# Substitutions in a minibinder against a bacterial coil containing protein

The target was a coil containing protein from bacteria.

Target sequence: MITDFELEEIEARCANASPGPWKAYIEGRDHESGSDFIMTGSDEDIEMLGATVADYDFIANAKQDIPRLVAEIRRLRNELIK

Starting binder sequence: SFELIDAQMKLQKERLGEARKIFAKPLRSTMRKAIKDPSLTADELVEEAKRRARALGISESEIKKHDEIIREFFADFKVFLKANQ

This is the structural model for those sequences.
Amino acid sequence: MITDFELEEIEARCANASPGPWKAYIEGRDHESGSDFIMTGSDEDIEMLGATVADYDFIANAKQDIPRLVAEIRRLRNELIK
Amino acid sequence: SFELIDAQMKLQKERLGEARKIFAKPLRSTMRKAIKDPSLTADELVEEAKRRARALGISESEIKKHDEIIREFFADFKVFLKANQ
Repeated sequence: MITDFELEEIEARCANASPGPWKAYIEGRDHESGSDFIMTGSDEDIEMLGATVADYDFIANAKQDIPRLVAEIRRLRNELIK
Repeated sequence: SFELIDAQMKLQKERLGEARKIFAKPLRSTMRKAIKDPSLTADELVEEAKRRARALGISESEIKKHDEIIREFFADFKVFLKANQ
């Protein structure tokens, strides 16, 4: 079972990463600006050498998905205590 | 917004040739700066794009090879931004 300490560490990593939301932009699918990248809302994009389209989509969506999953885990645990 | 950046890249795709992929990130980041600060001249944007390219490890010979294309790109982008205000 994931501990409260582990959840706090996961949240800290999400909070310390570039602010969101993150979105993957794939050359030829979403745009034609010459390379695949993740737009983070900061002034700089993230480009990943060797990443697949699926890697880009997974990583970009994880920025939004992980906090939602942590919140749901805490909500369900609180329901179990009641 | 990114729509203007993507539109410019689409318009200039043929003229950029290989520069489109080599300079993708420097051009994109510099266009974002141009949108936020309309007072930046085309020449200032060229120097900003070159600085960003050097920071990514793009060689001086590669930058020199594409100098005219990059200059034309930002001259056109300044006109494009005016037209889309």

All structures were computed, and every effect on binding was inferred from those models rather than measured.

## K21M+R28F

With K21M+R28F, the binder ended up with far worse predicted binding than the starting sequence. On binder helix 2, K21 had rested against target G34, while R28 had formed salt bridges with target D45 and E47, hydrogen-bonded to S33 and S35, and packed against F37. The variant could not be placed reliably. Phenylalanine offers neither charge nor side-chain hydrogen bonds, making R28F the likelier cause, although it was not tested alone.

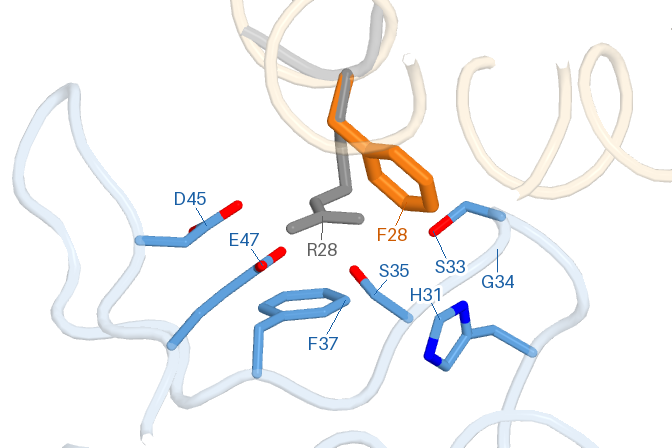
R28F laid onto the parent's pose, with the old side chain gray, the new one orange, and target residues including F37, D45 and E47 blue. These views use one predicted model apiece and draw its polar contacts as dashes; some don't hold up in repeat predictions, and the text doesn't count them.

## F2E+M9F+R20P

The predicted effect of F2E+M9F+R20P on affinity was severely detrimental. In the parent sequence, F2 on helix 1 sat among target Y25, H31, F37 and M39, M9 touched target S33, and R20 on helix 2 paired with target E27. No dependable complex emerged afterward. Glutamate would put a charge into a largely hydrophobic patch, while proline would remove a salt bridge and could distort the helix.

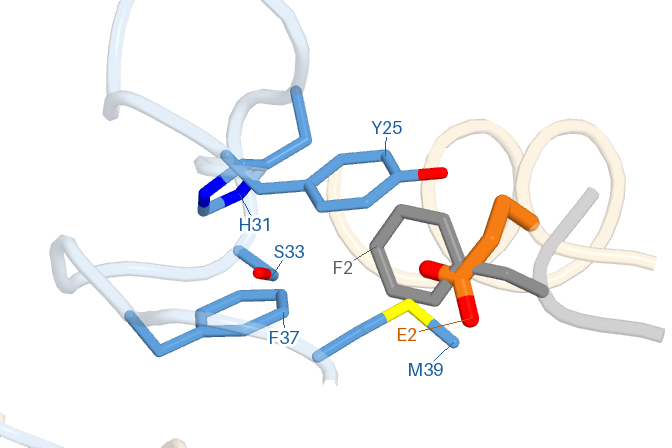
F2E beside target Y25, H31, F37 and M39.

## F2L+M9Y

Carrying F2L+M9Y, the design was probably a weaker binder than the parent sequence, according to the prediction. Binder L2 still reached target Y25 but lost H31, F37 and M39, whereas binder Y9 kept target S33 and added E32. The smaller, branched leucine seemingly covered too little of the patch, though a cost from the tyrosine could not be excluded.

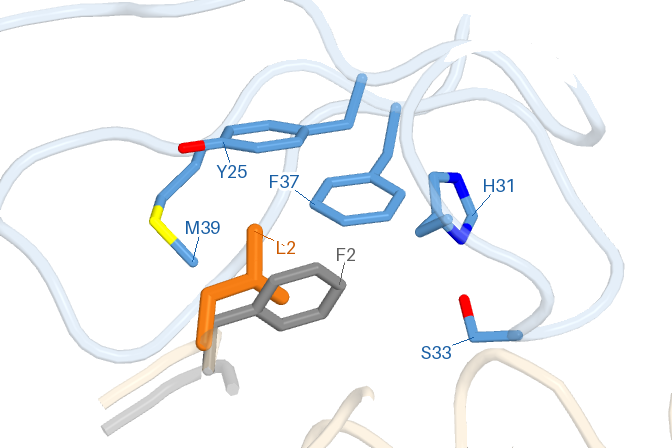
F2L with target Y25, H31, F37 and M39.

## D6N+A24L

In the model, D6N+A24L rendered the binder far less sticky toward the target. Binder D6, on helix 1, had leaned on target H31 and hydrogen-bonded to the E32 backbone, and binder A24, on helix 2, had lain against target G34. The new arrangement was too uncertain to interpret. Alanine facing glycine allows a very close approach that leucine may have blocked, and asparagine may also have accepted the hydrogen bond less well.

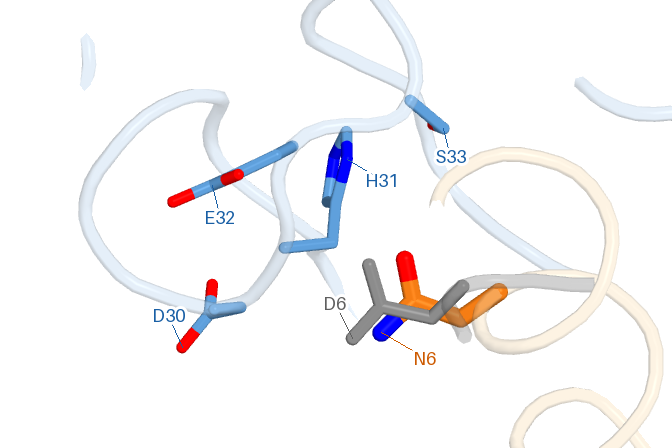
D6N next to target D30, H31, E32 and S33.

## D6L+R20S+R28H

Carrying D6L+R20S+R28H, the binder formed a much weaker predicted interaction than the parent sequence did, with no well-defined docking. Leucine cannot make the hydrogen bond from binder D6 to the target E32 backbone. Serine and histidine, both shorter than arginine and usually neutral, were poor stand-ins opposite target E27, D45 and E47. Any of these losses could have contributed.

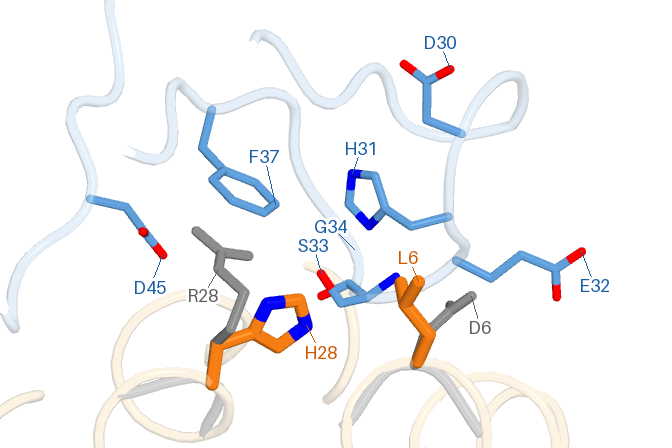
R28H and D6L laid onto the parent's pose, near target H31, E32, F37 and D45.

## R20H+R28L

When R20H+R28L was introduced into the parent sequence, computed binding was greatly weakened. Besides pairing with target carboxylates, both binder arginines had gripped the same target loop, R20 at the E32 backbone and G34, and R28 at S33 and S35. The model gave no trustworthy replacement contacts. Leucine might in principle pack against target F37, but it has nothing polar to offer the neighboring serines and acids.

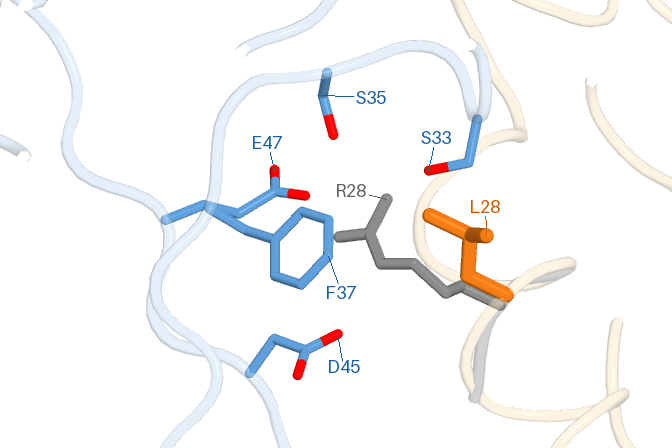
R28L superimposed on the parent's pose, with target S35, F37, D45 and E47.

## D6N+R28Q

As for D6N+R28Q, the binder ended up binding far worse in the prediction, and its position on the target became uncertain. Both substitutions kept hydrogen-bonding groups while removing a charge. This suggested that polarity alone was not enough, whether opposite target D45 and E47, at the target E32 backbone, or in both places.

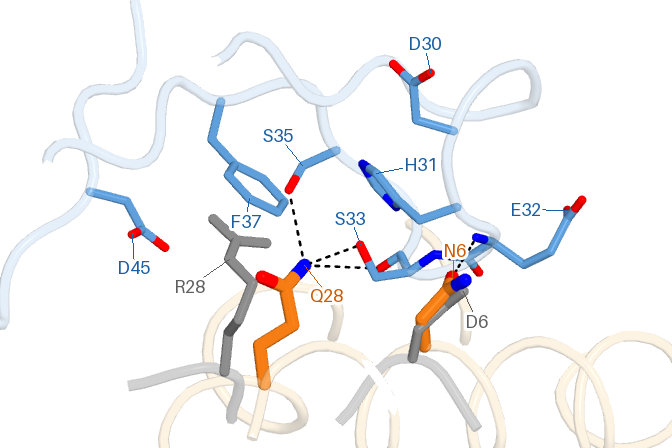
R28Q and D6N among target H31, E32, S35, F37 and D45.

## D6L+M9D+R20I

The expected effect of D6L+M9D+R20I on affinity was strongly detrimental. No reliable binding mode was found. Hydrocarbon side chains at binder positions 6 and 20 could not reproduce the polar contacts with target E27 and the E32 backbone. Replacing binder M9, next to target S33, with aspartate may also have brought an unwelcome negative charge toward an acidic loop.

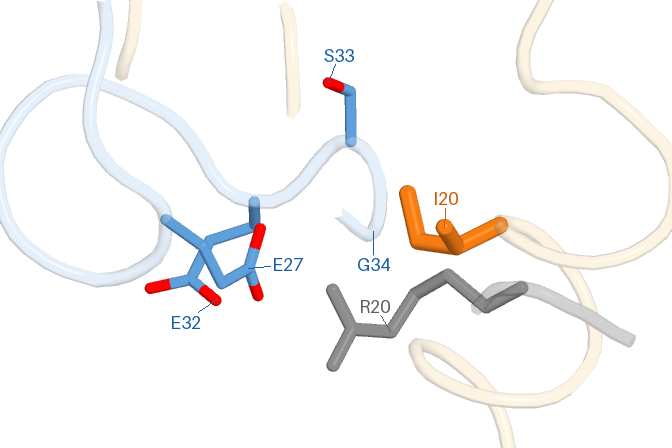
R20I near target E27, E32, S33 and G34.

## K10I+K25E

Carrying K10I+K25E, the design was predicted to bind about as well as the parent sequence, which was retained. On binder helix 1, I10 lay against target E32 just as lysine had. On helix 2, E25 still touched target E47, but lost the hydrogen bond to the D45 backbone and sat near the like charge of target E44. Binder R28 also lost its hydrogen bond to target S33. These apparent costs were either small or offset.

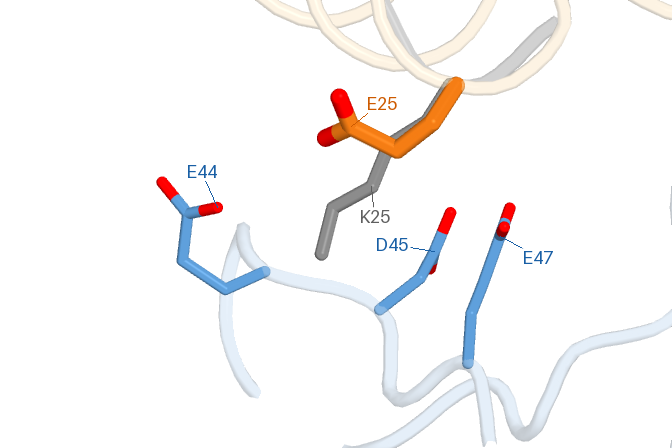
K25E alongside target E44, D45 and E47.

## M9F+Q12Y

M9F+Q12Y rendered the modelled binder stickier toward the target, and this variant became the parent sequence. Both positions lay on binder helix 1, where F9 took over methionine's contact with target S33 and position 12 had no lasting target contact before or after. Elsewhere, binder R28 gained a hydrogen bond to the target S33 backbone, and binder R32 gained packing against target D43. The aromatic rings may have adjusted how the helices sat, but neither could be credited separately.

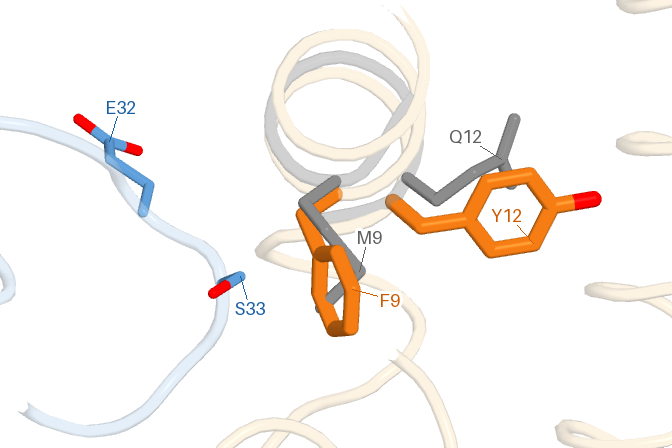
M9F and Q12Y with target E32 and S33.

## D6S+R20N+A24N

With D6S+R20N+A24N, the computed interaction was far weaker than that of the parent sequence. All of these binder positions had faced the target loop around H31 to G34, and the variant had no convincing placement. Shorter side chains at 6 and 20 may have fallen short of their partners, while asparagine at 24 may have crowded target G34.

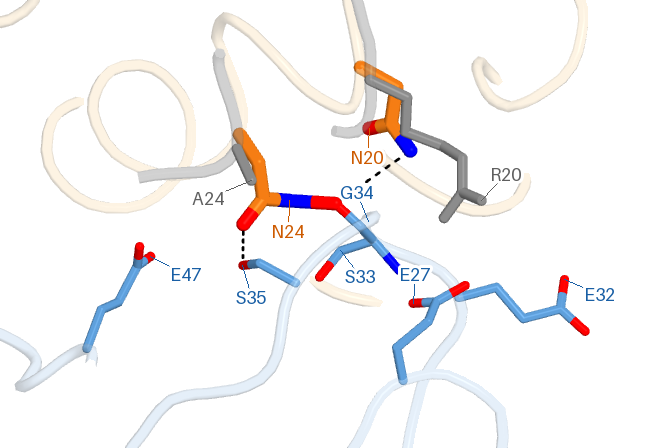
A24N and R20N near target E27, E32, G34 and S35.

## S29L+E44D

When S29L+E44D was introduced, predicted binding improved, and both substitutions were carried forward. On binder helix 2, S29 had only grazed target E44, and L29 brushed target D43, E44 and D45 just as lightly. The binder's own residue 44, on helix 3, made no persistent target contact in either form. Binder R28 actually lost its hydrogen bonds and packing with target S33, so the contacts did not explain the gain. Leucine's greater helix propensity was one possible contributor.

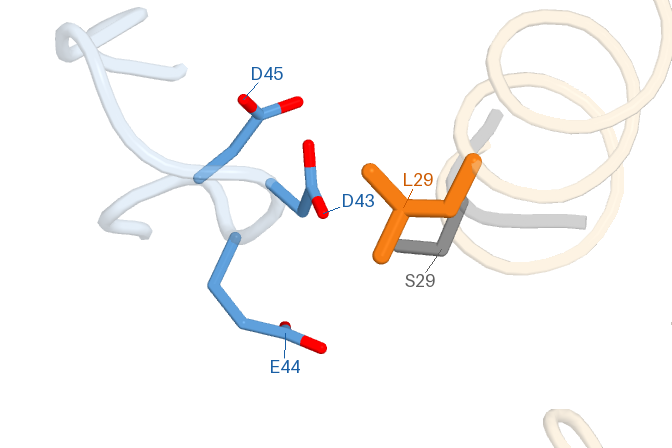
S29L beside target D43, E44 and D45.

## Q8F+L27F+E72S

As for Q8F+L27F+E72S, the binder ended up with better computed binding, making this the new parent sequence. These positions, on binder helices 1, 2 and 4 respectively, did not engage the target consistently before or after. The only contact change was that binder K13 stopped packing against target E32, although their salt bridge remained. Any benefit was presumably indirect, perhaps through the binder's own fold.

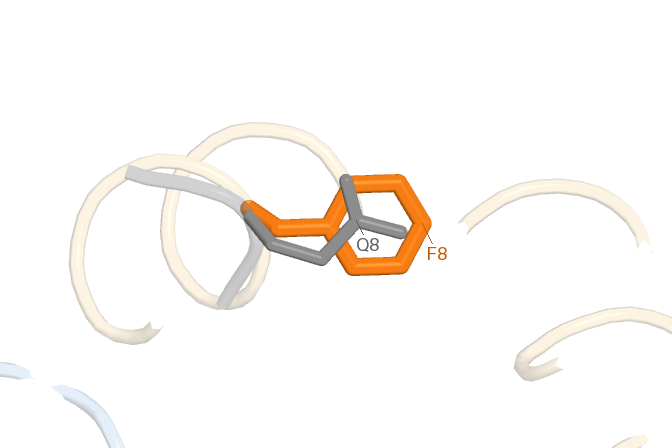
Q8F, with no target residue close enough to be drawn.

## D6E+R20M

The modelled effect of D6E+R20M on affinity was heavily detrimental, leaving the docking unresolved. Glutamate preserved the charge of binder D6, but its extra methylene could have spoiled the hydrogen bond to the target E32 backbone. Methionine preserved much of the length of binder R20 but could not form a salt bridge with target E27. Each kept only part of what the original residue supplied.

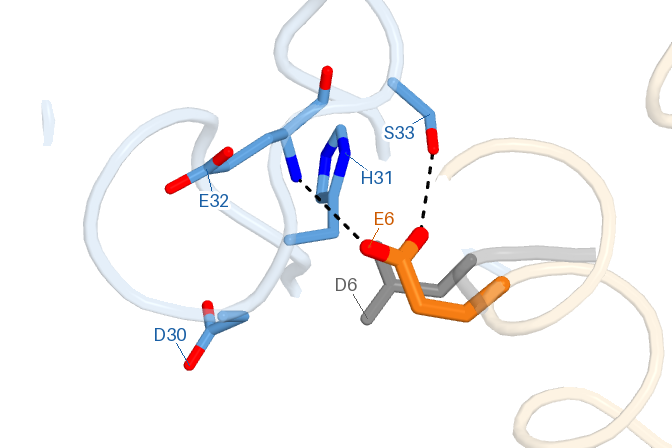
D6E next to target D30, H31, E32 and S33.

## K10V+R28V

Carrying K10V+R28V, the design was expected to be a much weaker binder than the parent sequence. Its contacts could not be assigned with confidence. Binder position 10, against target E32, had already tolerated the similar isoleucine in another variant, so suspicion fell mainly on R28V. A short, nonpolar valine could not replace arginine's polar links to target S35, D45 and E47.

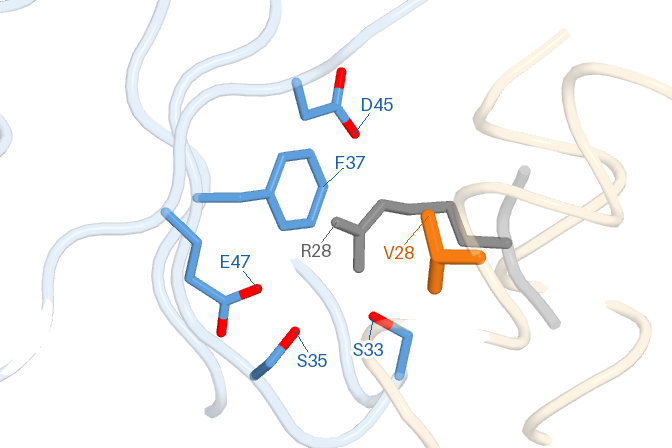
R28V with target S35, F37, D45 and E47.

## R20F+R52Y

In the prediction, R20F+R52Y made the binder far less sticky toward the target. Binder R20 had paired with target E27, and R52, on binder helix 3, with target E44. No credible complex remained once both were aromatic. Losing positive charge against this acidic surface was a plausible cause, but the share due to R52Y was unclear, since variants replacing R20 had fared badly without it.

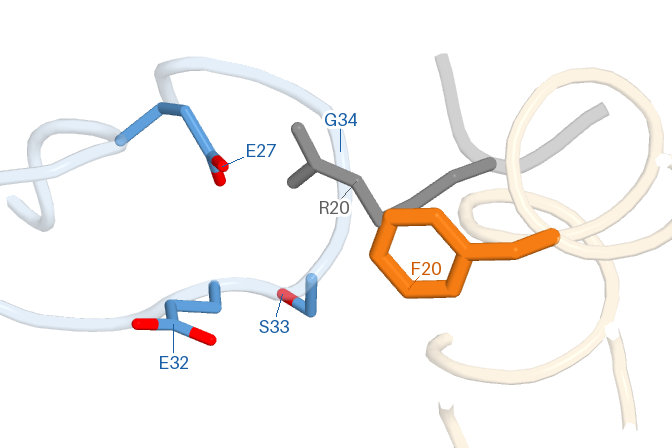
R20F near target E27, E32, S33 and G34.

## F2M+A42V

Carrying F2M+A42V, the binder formed a predicted interaction that roughly matched that of the parent sequence, and the variant was not kept. Binder M2 retained the packing against target Y25, H31, F37 and M39, while position 42 on binder helix 3 made no stable target contact either way. Long, flexible methionine apparently spread across the patch in a way leucine had not.

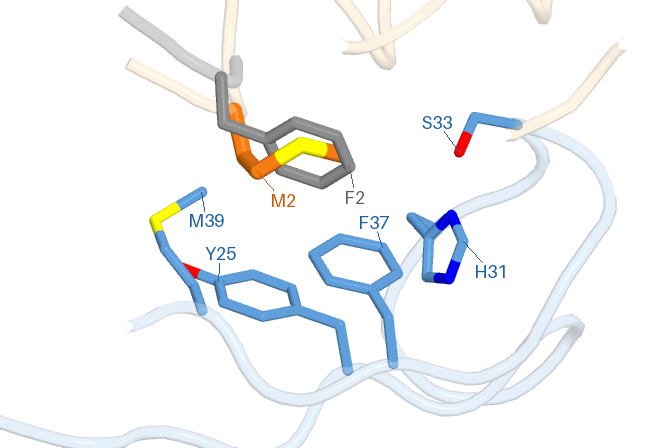
F2M among target Y25, H31, F37 and M39.

## A24L+K36M

When A24L+K36M was introduced into the parent sequence, modelled binding was sharply weakened. On binder helix 2, A24 had nestled against target G34 and S35, and K36 had formed a salt bridge with target D43. The variant's placement was unreliable. Crowding at position 24 would fit the earlier leucine and asparagine variants, though the lost charge may have mattered too.

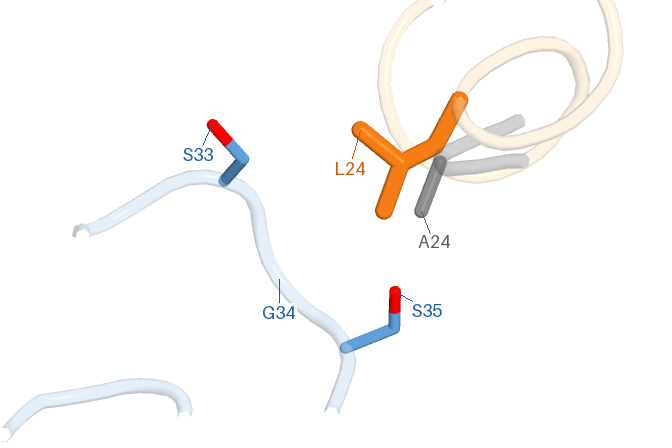
A24L beside target S33, G34 and S35.

## M31S+I35A

With M31S+I35A, the binder ended up with about the same predicted binding, so the parent sequence stood. Neither position on binder helix 2 held a steady contact with the target, before or after. Binder L29 settled against target D45, but trimming these hydrophobic side chains brought no evident net gain or cost.

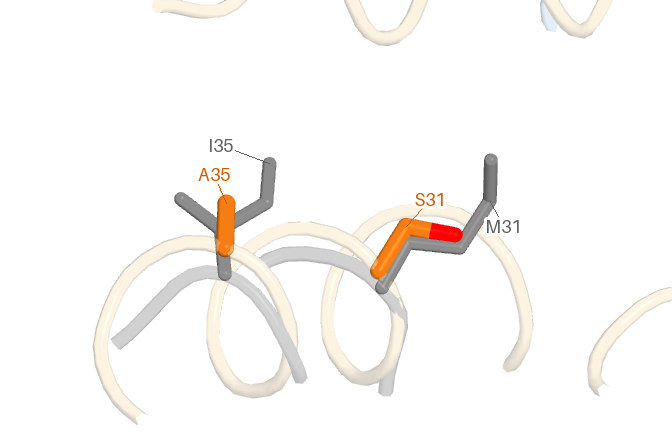
M31S and I35A, with no target residue near enough to be drawn.

## The final design and what the target wants

The best design carried Q8F+M9F+Q12Y+L27F+S29L+E44D+E72S. It had a confidently modelled interface and far better predicted binding than the start.

Final binder sequence: SFELIDAFFKLYKERLGEARKIFAKPFRLTMRKAIKDPSLTADDLVEEAKRRARALGISESEIKKHDEIIRSFFADFKVFLKANQ

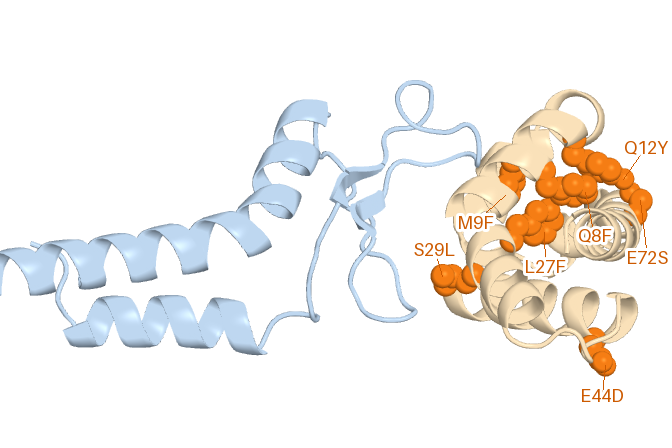
The final complex, with the target pale blue, the binder pale orange, and side chains that differ from the start as orange spheres.

The predictions favored a positively charged binder face against the target's acidic loops. Its core appeared to be R20, facing target E27 and the E32 backbone, and R28, facing target S35, F37, D45 and E47. Every variant replacing either arginine fared far worse, although each also carried other substitutions. Binder K13, R32, K36 and R52 added salt bridges to target E32, D45, D43 and E44 respectively, while binder K10 and K25 tolerated being replaced together.

The models also favored aspartate at binder position 6 for the target E32 backbone, a small alanine at 24 against target G34 and S35, and phenylalanine or methionine at 2 to cover target Y25, H31, F37 and M39. Phenylalanine at binder position 9 was accommodated against target S33.

The changes to avoid, on these predictions, were removing the central arginines, altering D6 even conservatively, enlarging A24, and putting leucine or an acid at position 2. The computed gains came from grouped substitutions at the edge of the interface or away from it, with those core binder residues left in place.